Student: The target is a DUF306 domain-containing protein from Streptococcus sp.: MASISVSQAIQPKFEQMAHVMLTTTFDEAYVYADGKRTDKIDGYRADFLVMTGDLAGLTFTAKFEKLPANVQQMQQYRMKFDAERTKVYVRQGQIGMSVWATELEPLAQSQK

The starting nanobody, numbered sequentially, is: EVQLVESGGGLVQAGGSLRLSCVASGIILENHLLAWYRQPPGNERDWVATIVGGLTVYADSVKGRFTVSRDNAKNTLYLQMNSLEPEDTATYYCWDHNNKIWGQGTLVTVSS

Predicted structure:
Amino acid sequence: MASISVSQAIQPKFEQMAHVMLTTTFDEAYVYADGKRTDKIDGYRADFLVMTGDLAGLTFTAKFEKLPANVQQMQQYRMKFDAERTKVYVRQGQIGMSVWATELEPLAQSQK
Amino acid sequence: EVQLVESGGGLVQAGGSLRLSCVASGIILENHLLAWYRQPPGNERDWVATIVGGLTVYADSVKGRFTVSRDNAKNTLYLQMNSLEPEDTATYYCWDHNNKIWGQGTLVTVSS
């Protein structure tokens, strides 16, 4: 019997939650070899906050293979992720996530 | 030295109100993601509320009763707690996500 990872188990709920982008830009994530950074970029990272659902209040970093376009700080999004590459862990008694995102779709929101 | 100092805790009867303050020194809180957590006696630290930009998000257990806010001129984060219940008894901590620092906590005891 195949087991379901924690990431696979939460994926349906996570992808329905609203997420807000906390940073204004993306950081480049570089490939490391032998403890040293190479010039190869393997993704682009930004920080997000979960706004709705069972994970509301969770902050996390999402990594994208390609730089997303037309993103805005404090805009809410629906986010899809790759469950095999996304990790759920516990640090200092708090749940955390390292998300490999595959889609970022803006949601309508009040901006007051 | 960089620190967050909570105050305003104390003993209050159920149904009462209390306002907590978190004053920062050595850092500027404006535009930071700030949060309140609480740790009930003998339990893990639980997320309560987050404020970032013009957005707030609350744990379900406190929605409608607690309001998080900030005063940038005073470099202070607030938590207004109304309709307090004995289950709200905990040490309350402020958290600055941008600097990854905790305050030392302020104890709130709600009597029945």

Tutor: All structures and outcomes here are computed, with each substitution's effect inferred from a predicted interface rather than measured.

Student: What happens with L to N at position 33 and L to K at position 55?

Tutor: The pair ranks worse than the start, which remains the baseline. The binder shifts, position 33 in CDR1 leaves target L22 and T59, and position 55 in CDR2 keeps target M74 but loses V20. Lost hydrophobic contact may matter, though either substitution could be responsible.

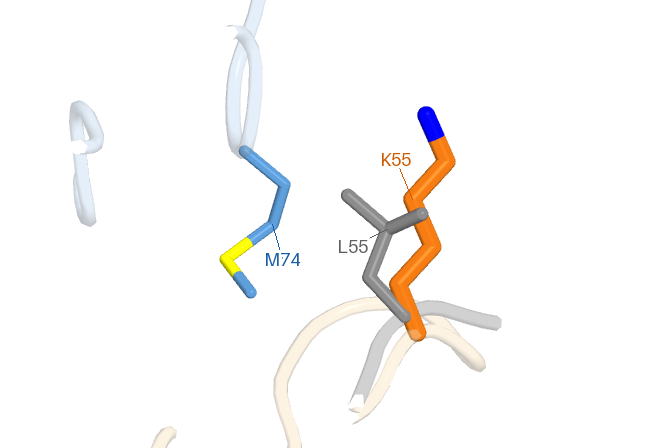
L to K at position 55 beside target M74, old binder overlaid on the new pose, with the old side chain gray, the new orange and target residues blue. Dashes in these pictures mark polar contacts in a single prediction; the discussion ignores those that don't recur across predictions.

Student: And H to L at position 97, in CDR3?

Tutor: It is predicted to bind far worse. Leucine still meets target T59, but binder L33 no longer does. The hydroxyl of T59 may prefer a polar neighbor.

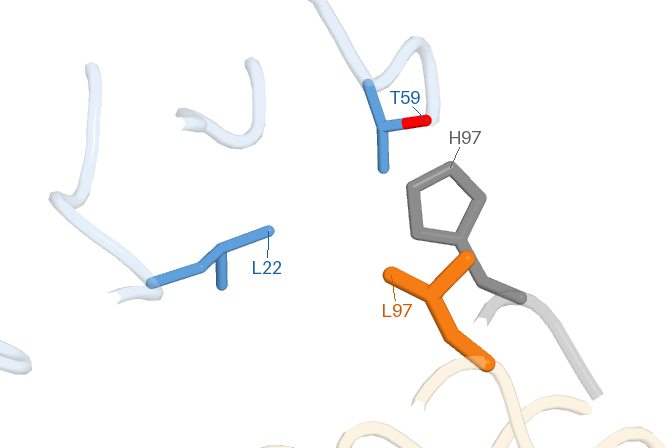
H to L at position 97, with target L22 and T59.

Student: What about H to S at position 97?

Tutor: That ranks worse. Serine makes no lasting target contact, so although polar, it is probably too short to reach T59.

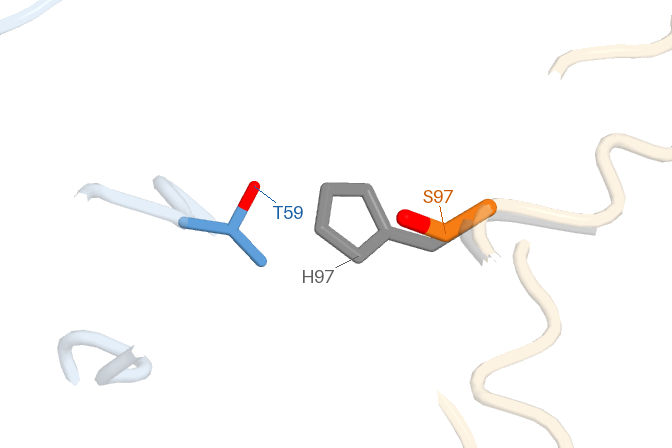
H to S at position 97, with target T59.

Student: Next, T to I at position 50 and T to V at position 56?

Tutor: Together they rank far worse. These CDR2 threonines only graze target L49 and M51, respectively. The variant has no reliable placement, so contacts cannot explain the drop.

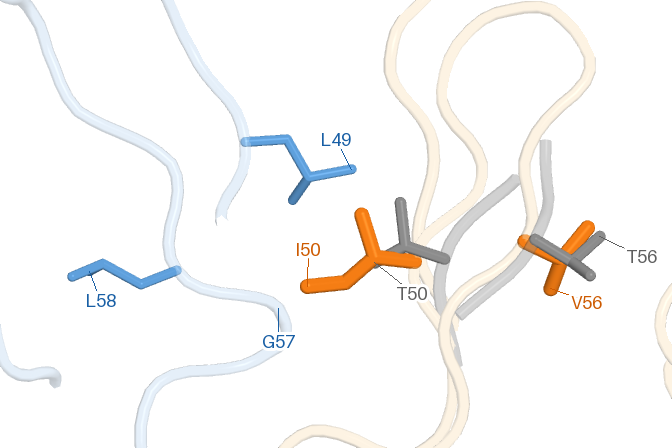
T to I at position 50 and T to V at position 56, overlaid on the earlier pose with target L49, G57 and L58.

Student: Suppose T to V at position 56 comes with G to T at position 53?

Tutor: The ranking is essentially unchanged, and the start stays the baseline. Position 53 loses its faint touch on target M74, which position 56 now brushes instead of M51. In the shifted pose, binder W47 and T50 gain target L49, and V57 gains M74, while L55 loses V20. Valine seems tolerable at 56, casting suspicion on the previous round's isoleucine.

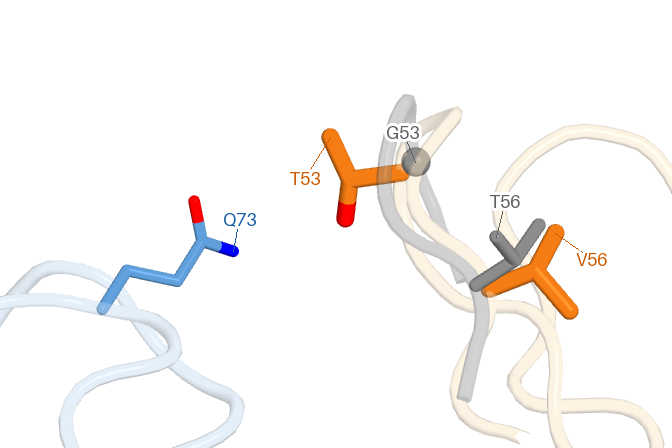
T to V at position 56 and G to T at position 53 with target Q73, old binder overlaid on the new pose.

Student: How about V to I at position 57 with H to D at position 97?

Tutor: This is predicted to bind better and becomes the baseline. In CDR2, the longer I57 keeps target M51 and adds L49. D97 keeps target T59 and adds a hydrogen bond, as suits a carboxylate beside a hydroxyl. Binder L55 loses target V20. Either substitution, or both, could supply the gain.

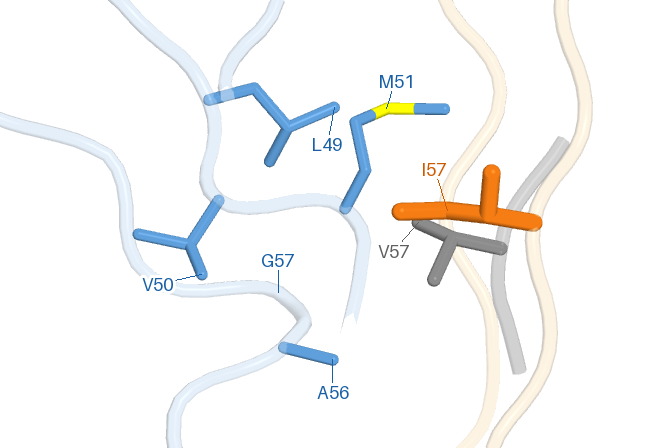
V to I at position 57, with target L49, V50, M51, A56 and G57.

Student: Then L to F at position 33?

Tutor: The design ranks far worse and finds no dependable pose. Leucine lies against target L22 and T59, where a rigid ring may not fit.

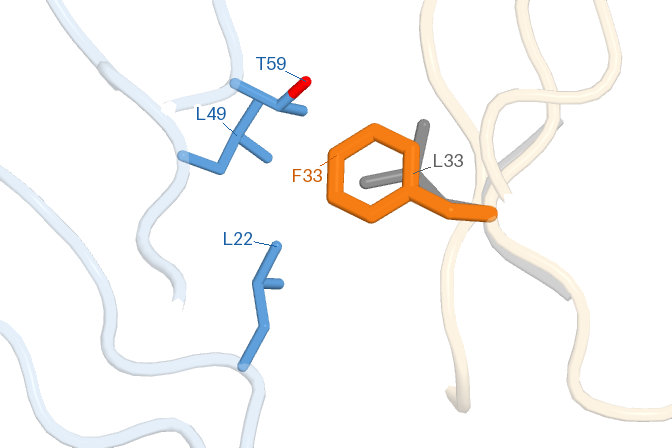
L to F at position 33, overlaid on the earlier pose with target L22, L49 and T59.

Student: What does L to V at position 55 do?

Tutor: Predicted binding is worse. Leucine touches target M51 and M74, whereas valine reaches only M74. The binder shifts: W47 and T50 gain target L49, and I57 gains M74, but L33 and V52 leave L22, and D97 loses its packing against T59. Leucine's extra length may help seat the loop.

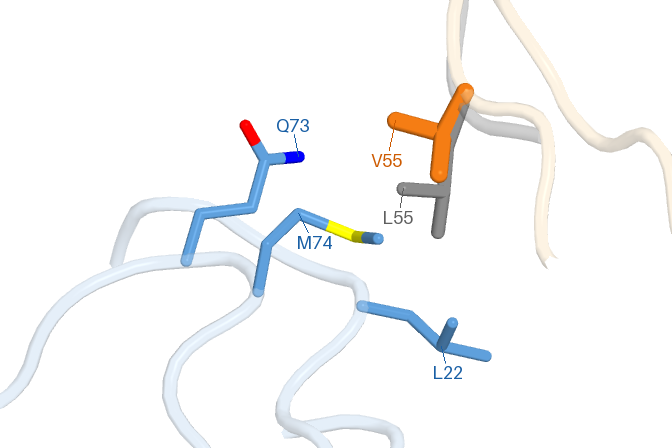
L to V at position 55 with target L22, Q73 and M74, old binder overlaid on the new pose.

Student: And V to I at position 52, in CDR2, plus I to V at position 57?

Tutor: That combination ranks far worse. I52 adds target M74 to L22, and binder L55 regains V20, but V57 loses target L49. Binder L33 and D97 both leave T59, hydrogen bond included. Those losses may outweigh the new hydrophobic contacts.

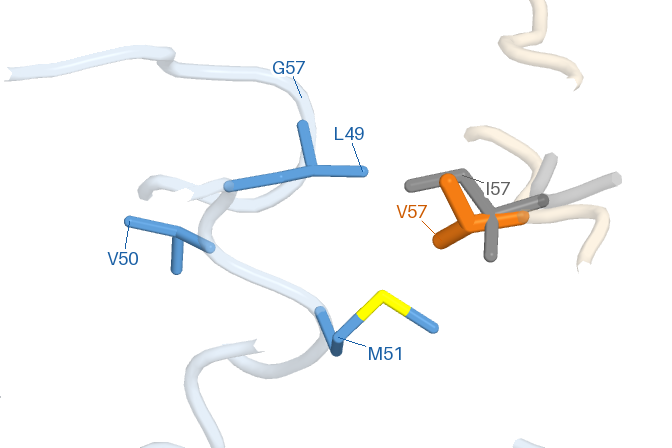
I to V at position 57, with target L49, V50, M51 and G57.

Student: What about L to Y at position 55 and I to D at position 57?

Tutor: They are predicted to bind far worse, with no trustworthy pose. The original side chains cover target L49, M51 and M74. Burying a charge there could be costly, as could tyrosine's bulk.

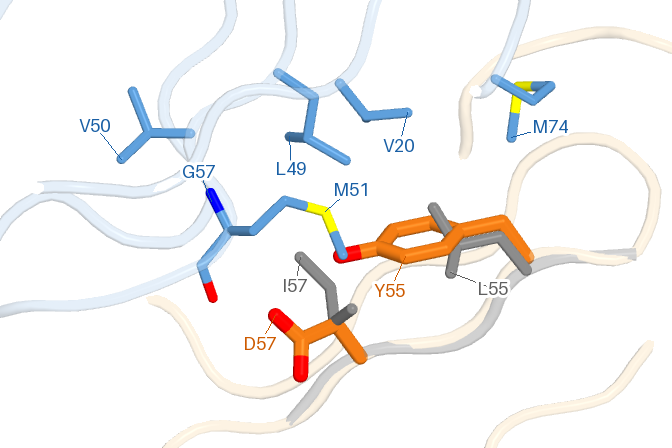
L to Y at position 55 and I to D at position 57, overlaid on the earlier pose with target V20, L49, M51 and M74.

Student: How does V to E at position 52 fare?

Tutor: It ranks far worse, and its placement is uncertain. Valine rests against target L22, which offers nothing to compensate a carboxylate for losing its water.

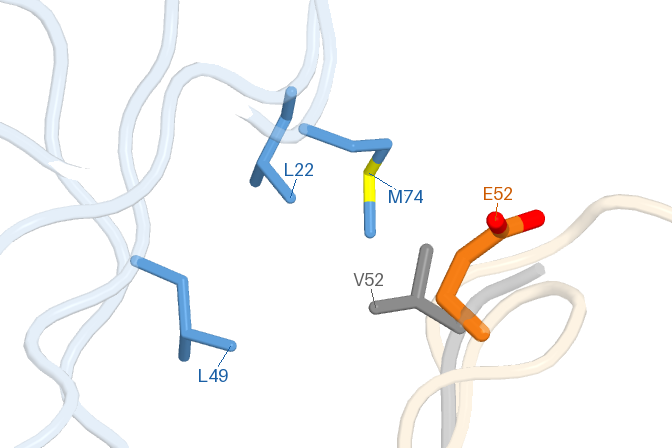
V to E at position 52, overlaid on the earlier pose with target L22, L49 and M74.

Student: Next, L to N at position 55 with D to V at position 97?

Tutor: Predicted binding is far worse, without a credible pose. Asparagine is a polar replacement beside target M51 and M74, while valine's side chain cannot hydrogen-bond to T59. Either mismatch might account for it.

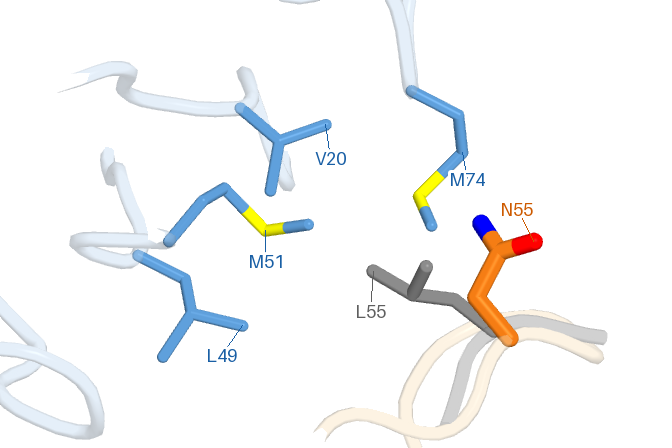
L to N at position 55, overlaid on the earlier pose with target V20, L49, M51 and M74.

Student: What about L to N at position 33 alone?

Tutor: It ranks better and joins I57 and D97 in the baseline. N33 gives up target L22 and T59, and the binder shifts. In its framework, Y37 gains a hydrogen bond to target Q94, and W47 gains L49 and M51. Binder L55 loses M51, and D97 packs less against T59. Removing leucine may permit a better overall fit. This points to K55 as the first round's problem, though the baseline there differs.

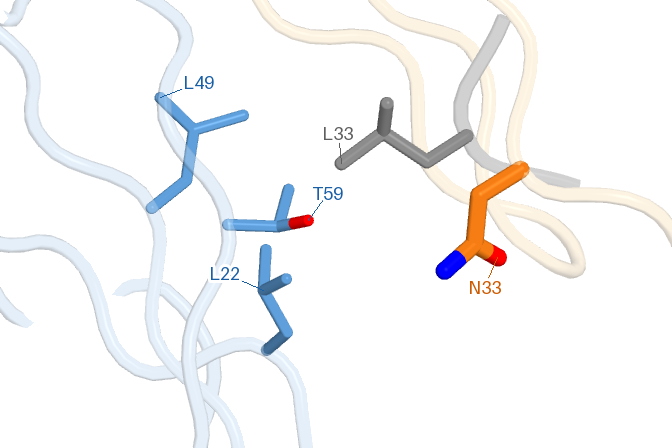
L to N at position 33, with target L22, L49 and T59.

Student: And V to Y at position 52?

Tutor: Tyrosine is predicted to bind better and is carried forward. Where valine meets only target L22, it also reaches T23, D47 and T59, and hydrogen-bonds to D47. A ring with a hydroxyl tip seems to suit this mixed hydrophobic and polar surface, even though binder I57 loses target L49 and D97 loses its hydrogen bond to T59.

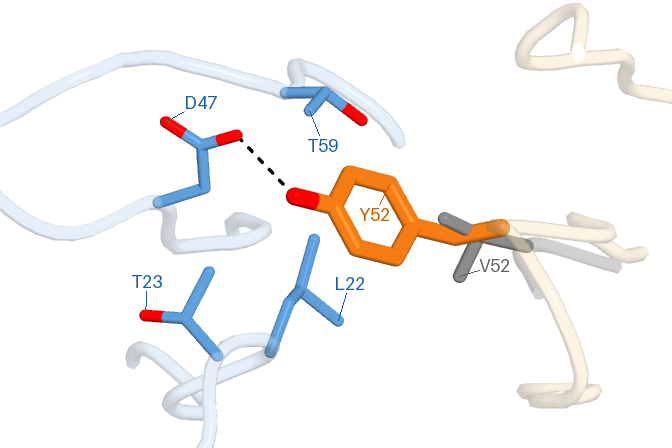
V to Y at position 52, with target L22, T23, D47 and T59.

Student: What follows from Y to F at position 52 and L to F at position 55?

Tutor: The pair ranks far worse. F52 retains only target L22, losing the D47 hydrogen bond. F55 keeps target Q73 and M74 but loses L22, as does binder I57, although D97 regains its bond to T59. The missing hydroxyl is a plausible cause, but F55 may contribute.

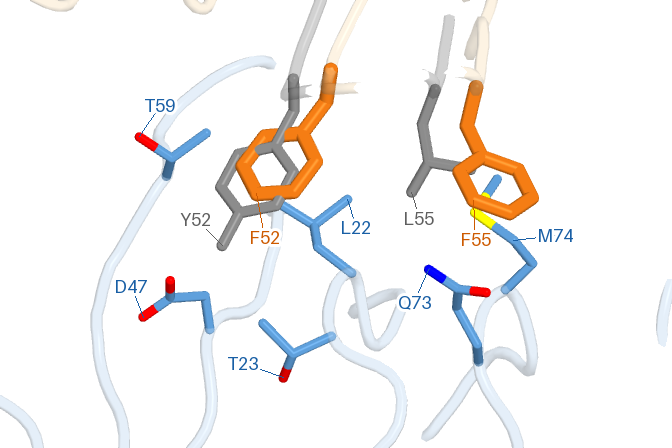
Y to F at position 52 and L to F at position 55, with target L22, T23, D47, T59, Q73 and M74.

Student: And I to Q at position 57?

Tutor: Glutamine ranks worse. It keeps target M51 but trades L22 and M74 for V20 and L49, while binder T50 loses L49. An amide probably suits these nonpolar neighbors less well than isoleucine.

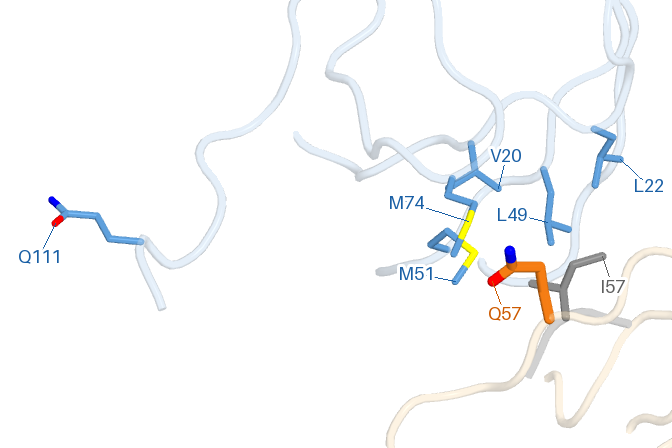
I to Q at position 57, with target V20, L22, L49, M51, M74 and Q111.

Student: Which design is best overall?

Tutor: The one carrying N33, Y52, I57 and D97, which ranks far better than the start and has a confidently predicted interface: EVQLVESGGGLVQAGGSLRLSCVASGIILENHNLAWYRQPPGNERDWVATIYGGLTIYADSVKGRFTVSRDNAKNTLYLQMNSLEPEDTATYYCWDDNNKIWGQGTLVTVSS

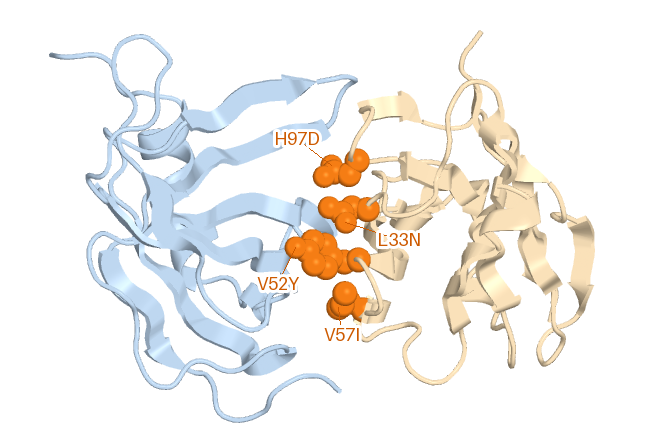
The final complex, with the target pale blue, the binder pale orange and side chains that differ from the start as orange spheres.

Student: So what does this target want from a binder?

Tutor: The predictions favor tyrosine at binder position 52, lying against target L22 and hydrogen-bonding to D47. They favor aliphatic L55 and I57 over target L22 and M74, with I57 also covering M51. Binder W47 and T50 meet target L49, and W47 extends to M51, A56 and G57.

Elsewhere, binder Y37 hydrogen-bonds to target Q94, W102 bonds to the backbone of Q92, W95 lies against both glutamines, and K100 meets R91. These residues are never varied, so their support comes from contacts alone.

Asparagine is favored over leucine or phenylalanine at 33. Aspartate at 97 is reasonable, though it arrives together with I57 and loses its T59 contact by the end. The predictions discourage glutamate at 52, leucine or serine at 97, valine at 55 and glutamine at 57. Charged or aromatic replacements at 55 and charge at 57 also look unfavorable, but appear only in pairs.